Shaping a minibinder against a SnoaL-like protein

A phenylalanine on one of the target's helices offers a broad, nonpolar ring in a neighborhood of lysines and glutamates. The target is a SnoaL-like domain-containing protein from Helotiales, and the binder is a 63-residue miniprotein that meets it with two helices. All structures and binding effects here are computed, not measured, and may be mistaken.

Target sequence: MAASKNNHTLETLWKHMSTLSPTTPLGTLTEITTFFAPTGSFYLHGMTQGPSTSHASLITTLQTLQTYWKIVERKLVTHVEGEDGTIVNAMSNKLLILGKEVNGFAECEVVRFDEDARIKEYLLYCDAAAVKEAFAQKAVEEEE

Starting binder: RRRRRFERRKRRLKRLQRRLLREFKEEVEENGQLSPELFEQFKEFVEDIIQDIIDELEAELKQ

That ring is target Phe135, initially surrounded by binder Leu16 and Leu20 from the first helix and Phe45 and Ile49 from the second. Binder Phe24, Leu38 and Phe42 cover a threonine-rich target helix. Every replacement is made in the binder, and each variant is compared with the baseline, the best design so far.

Threonine in place of Phe24, with tyrosine in place of Ile49, ranks far worse than the start. The original residues rest against target Thr67 and against Lys132 and Phe135, respectively. The variant cannot be placed reliably on the target, so there are no new contacts to tell the two replacements apart.

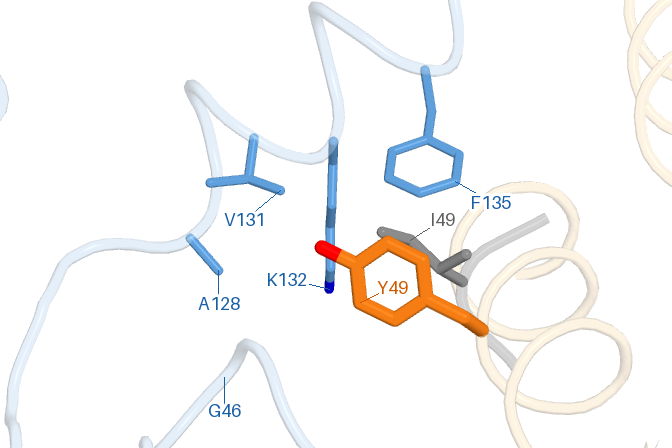
Tyrosine (orange) in place of binder Ile49 (gray), with target residues including Val131, Lys132 and Phe135 in blue. These views use one predicted model apiece and draw its polar contacts as dashes; the text follows the consensus of the predictions, so the two can differ.

Glutamine in place of Arg12, in the first helix, scores about level with the baseline. It keeps arginine's contact with target Ala139, reaches Val140 and hydrogen-bonds to Glu143, while binder Arg19 takes over from Arg15 in packing against target Glu142. Extra contacts need not improve a design, and Arg12 stays.

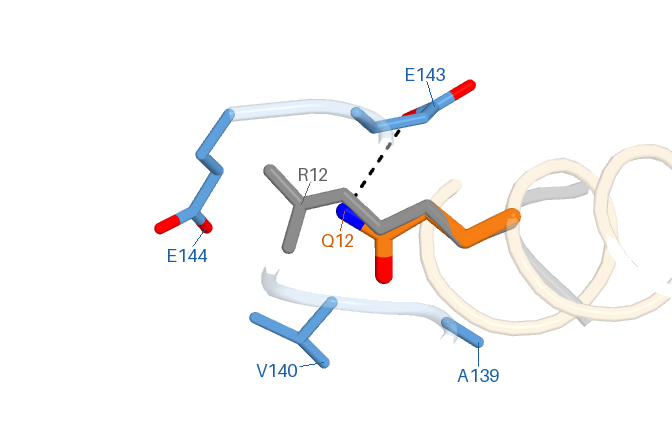
Glutamine in place of Arg12, near target Ala139, Val140 and Glu143.

With glutamine in place of Asn31 and valine in place of Phe45, the predicted effect is positive. Asn31, in the first helix, has no steady partner, and glutamine only grazes target Pro22 and Thr23. Phe45 lies against target Met47, Tyr68 and Phe135, of which valine keeps Tyr68. A compact side chain may fit this space more comfortably, although either replacement could be responsible. Both enter the baseline.

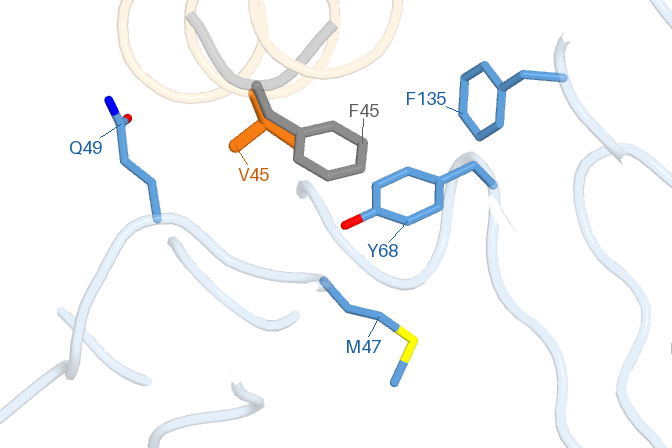
Valine in place of Phe45, near target Met47, Tyr68 and Phe135.

Leucine in place of Val45, with phenylalanine in place of Ile49, brings a large predicted loss. Leucine leaves target Tyr68 for Gln49 and Thr64, while the new ring keeps target Phe135 and adds Val131 and Lys132. Both side chains grow, a helical turn apart, so crowding may outweigh the added contact.

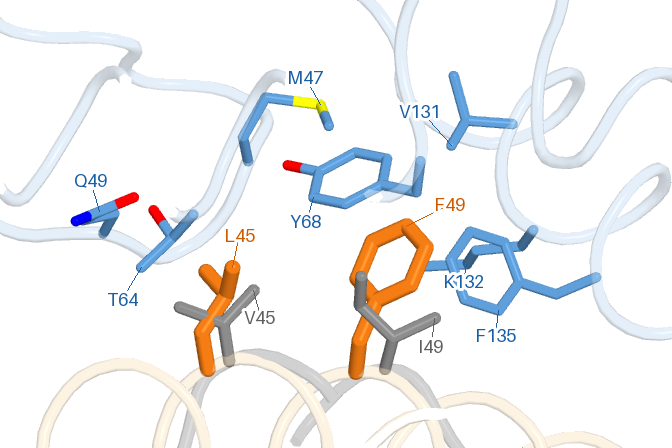
Leucine in place of Val45 and phenylalanine in place of Ile49, near target Thr64, Tyr68, Lys132 and Phe135.

A variant with histidine in place of Phe24 and serine in place of Glu44 scores far below the baseline. Histidine still meets target Thr67, and serine, in the second helix, preserves glutamate's hydrogen bond to target Gln49. The contacts do not explain the loss.

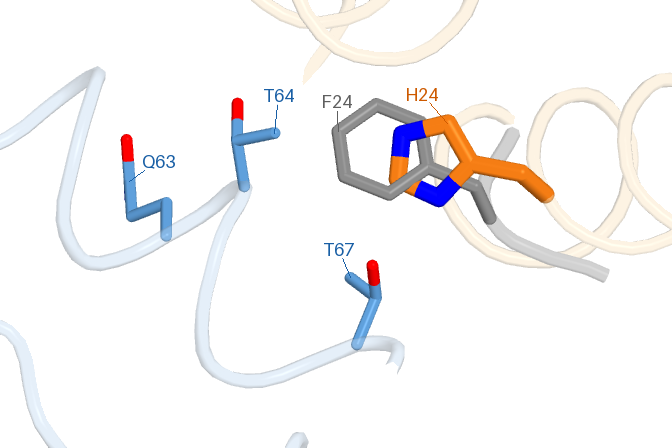
Histidine in place of Phe24, near target Gln63, Thr64 and Thr67.

For phenylalanine in place of Leu38 and alanine in place of Ile50, the predicted effect is strongly negative. Leu38 fits against target Thr60 and Gln63, whereas Ile50 merely brushes Phe135. No trustworthy bound arrangement emerges for the variant. The ring may be too bulky, or alanine may weaken the binder's own core.

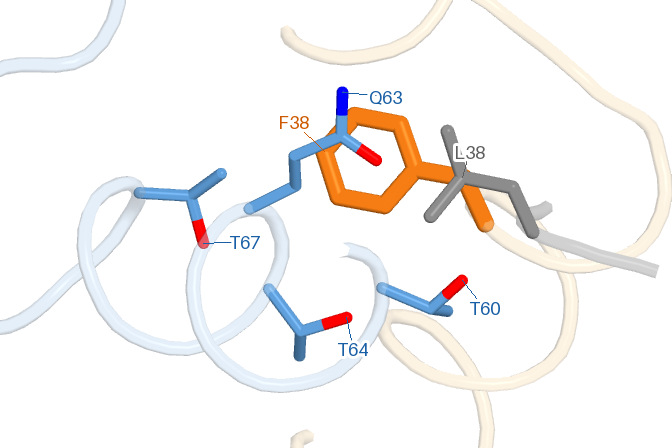
Phenylalanine in place of Leu38, near target Thr60, Gln63 and Thr64.

Tyrosine in place of Leu16, together with arginine in place of Leu38, is predicted to diminish binding sharply. Leu16 nestles among target Phe135, Lys138, Ala139 and Glu142, and tyrosine trades Phe135 for Leu98. Arginine keeps target Gln63 but loses Thr60. Each new side chain is larger and more polar than leucine, and either could spoil a close nonpolar fit.

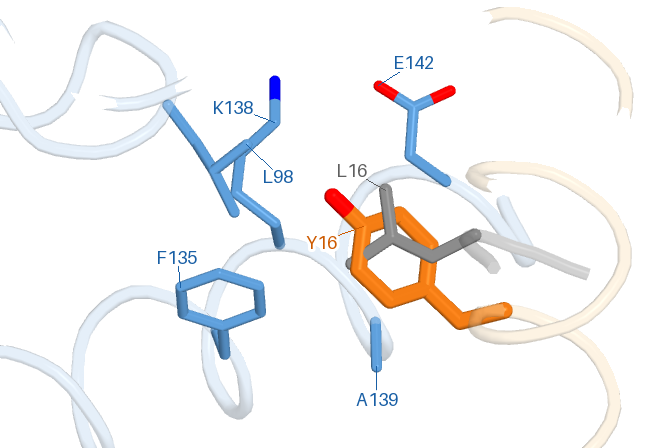
Tyrosine in place of Leu16, near target Leu98, Phe135 and Ala139.

Valine in place of Phe24 ranks far worse. Both residues touch target Thr67, though binder Arg15 loses its contacts with target Glu142 and Glu144 as neighboring arginines gain others. This lone replacement shows that position 24 matters, perhaps because the broad ring fills space or supports the helices as valine cannot. That would also fit the losses involving threonine and histidine.

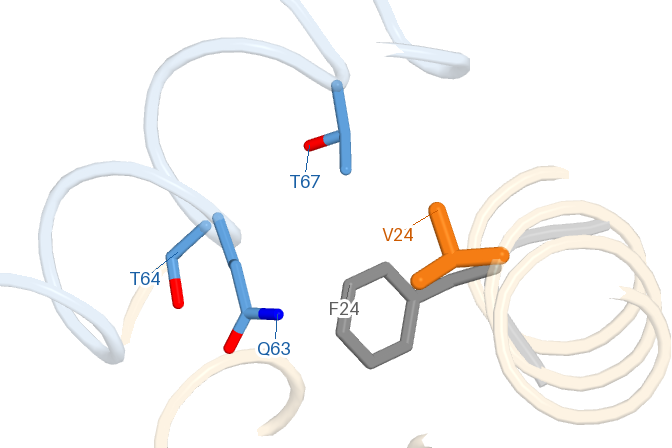
Valine in place of Phe24, near target Gln63, Thr64 and Thr67.

Aspartate in place of Ile49 and asparagine in place of Ile50 give a large predicted loss. The isoleucines present hydrocarbon to target Phe135, the second only marginally, and without them the binder's position is uncertain. Burying polar groups costs them their bonds to water, which an aromatic ring probably cannot repay.

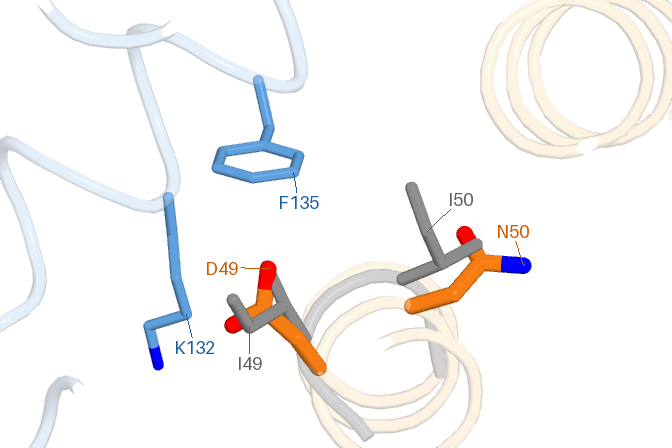
Aspartate in place of Ile49 and asparagine in place of Ile50, overlaid on the baseline's pose near target Lys132 and Phe135.

With serine in place of Phe42 and histidine in place of Asp48, the design scores below the baseline. Packing by the ring against target Thr64 and Thr67 gives way to a serine hydrogen bond with Thr64. Histidine loses aspartate's hydrogen bond to target Gln49 and only skims that residue and Met47. Either lost interaction could account for the drop.

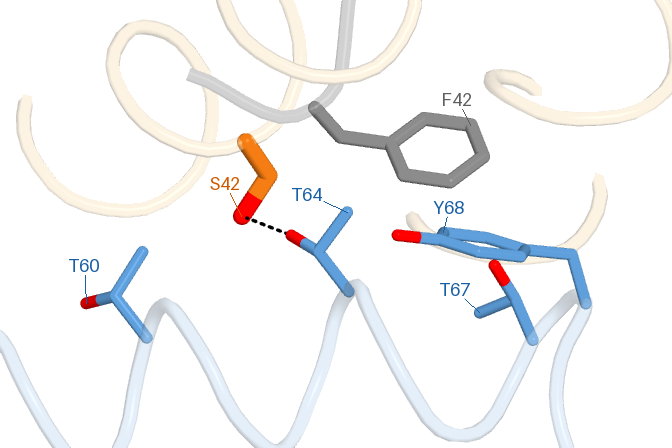
Serine in place of Phe42, near target Thr64, Thr67 and Tyr68.

Valine in place of Leu16 has a strongly negative predicted effect. Leucine reaches in between target Phe135 and Ala139, while the valine variant finds no dependable placement. Valine is also nonpolar, but it is shorter and branches close to the backbone, so it may fill this niche poorly or make the helix less stable.

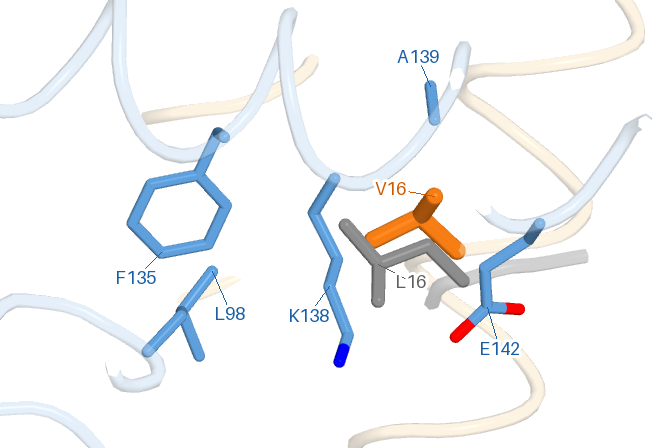
Valine in place of Leu16, near target Phe135, Lys138 and Ala139.

Asparagine in place of both Gln41 and Asp48 is predicted to boost binding. At position 41, in the second helix, the shorter amide keeps the contact with target Thr60 and adds a hydrogen bond to Thr64. Position 48 gives up its charge and its hydrogen bond to target Gln49. An amide suits threonine's hydroxyl, but removing the charge might also help. Both replacements are carried forward.

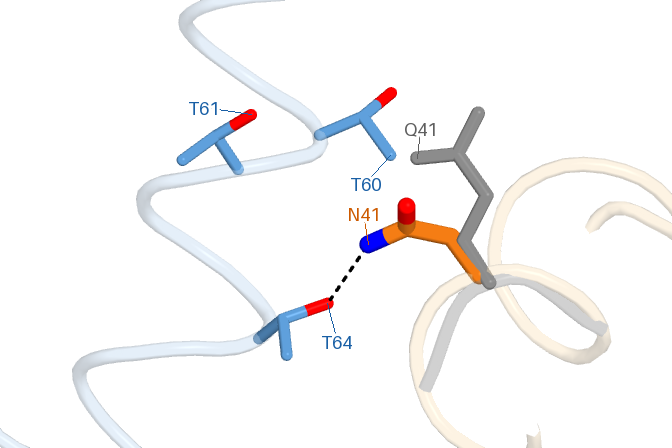
Asparagine in place of Gln41, near target Thr60, Thr61 and Thr64.

Glutamine in place of Asn48 leaves the ranking essentially unchanged. Neither amide holds a lasting contact with the target, which probably explains why the extra length matters little. The baseline retains asparagine.

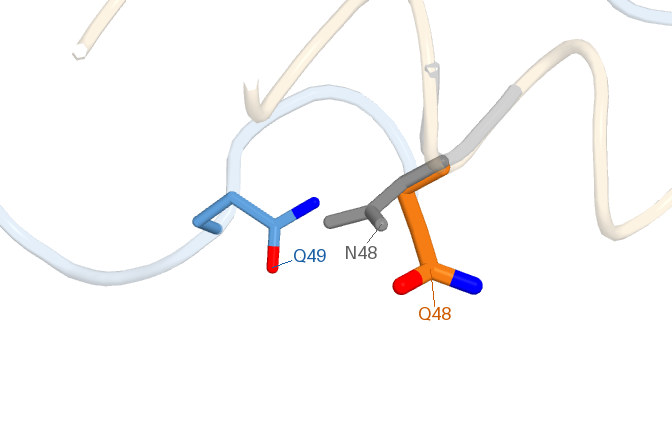
Glutamine in place of Asn48, near target Gln49.

Methionine in place of Leu16 scores far below the baseline. It keeps all of leucine's partners and adds target Leu98, but binder Leu20 loses target Phe135 and binder Arg15 loses target Glu143. The longer, flexible chain may disturb its neighbors. Taken with valine and tyrosine, this suggests that the site selects for leucine's particular shape.

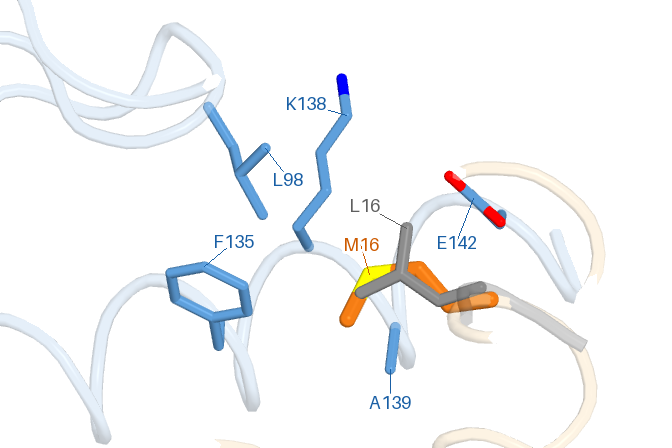
Methionine in place of Leu16, near target Leu98, Phe135 and Glu142.

Arginine in place of Glu27, in the first helix, yields a predicted gain. Glutamate makes only glancing contact with target Pro22 and Thr23. Arginine lies against Pro22 and hydrogen-bonds to its backbone and to target Thr67. Glutamate cannot normally donate a hydrogen bond to a backbone carbonyl, whereas arginine's long, donor-tipped chain appears well suited to bridging this loop and helix. It joins the baseline.

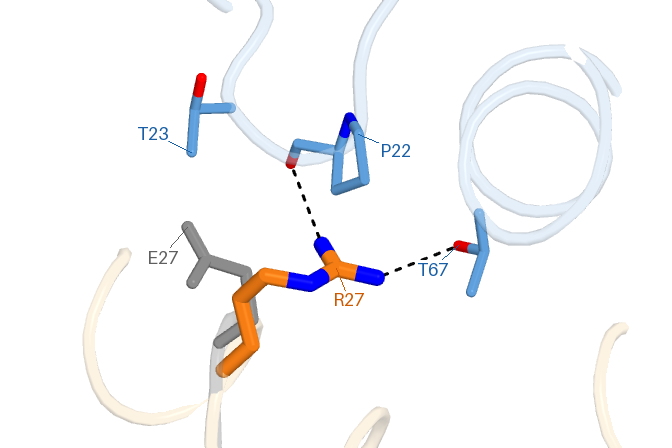
Arginine in place of Glu27, near target Pro22, Thr23 and Thr67.

For methionine in place of Gln33, in the binder's loop, the predicted effect is roughly neutral. A hydrogen bond to target Gln63 is exchanged for nonpolar contact with target Leu26, apparently an even trade. Glutamine stays.

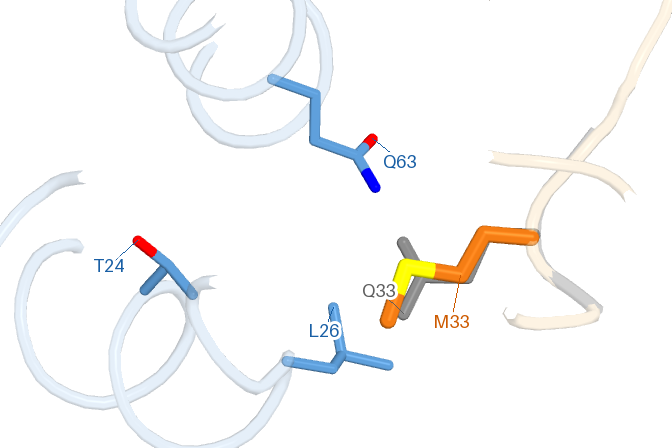
Methionine in place of Gln33, near target Thr24, Leu26 and Gln63.

The best design carries Arg27, Gln31, Asn41, Val45 and Asn48. It ranks far better than the start, and its interface is modelled with confidence.

Final binder: RRRRRFERRKRRLKRLQRRLLREFKERVEEQGQLSPELFENFKEVVENIIQDIIDELEAELKQ

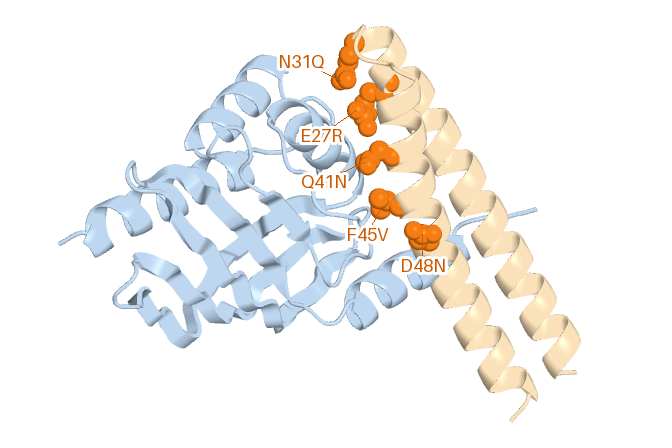
The final complex, with the target pale blue, the binder pale orange and side chains that differ from the start as orange spheres.

The predictions favor closely fitted nonpolar side chains around target Phe135, supplied by binder Leu16, Leu20 and Ile49. Along the threonine-rich helix they favor binder Phe24, Leu38, Phe42 and a compact Val45. The evidence is firmest for Leu16 and Phe24, each replaced alone. Leu20 is untested, and the others change only in pairs.

Around this core, the predictions favor hydrogen-bond donors: arginine at binder position 27 for target Pro22 and Thr67 and, less certainly, asparagine at 41 for target Thr64. Binder positions 12, 33 and 48 tolerate some variation. The changes to avoid are reshaping Leu16, shrinking Phe24 and, probably, adding bulk or polarity at 38 and 49, even when a new side chain touches more of the target.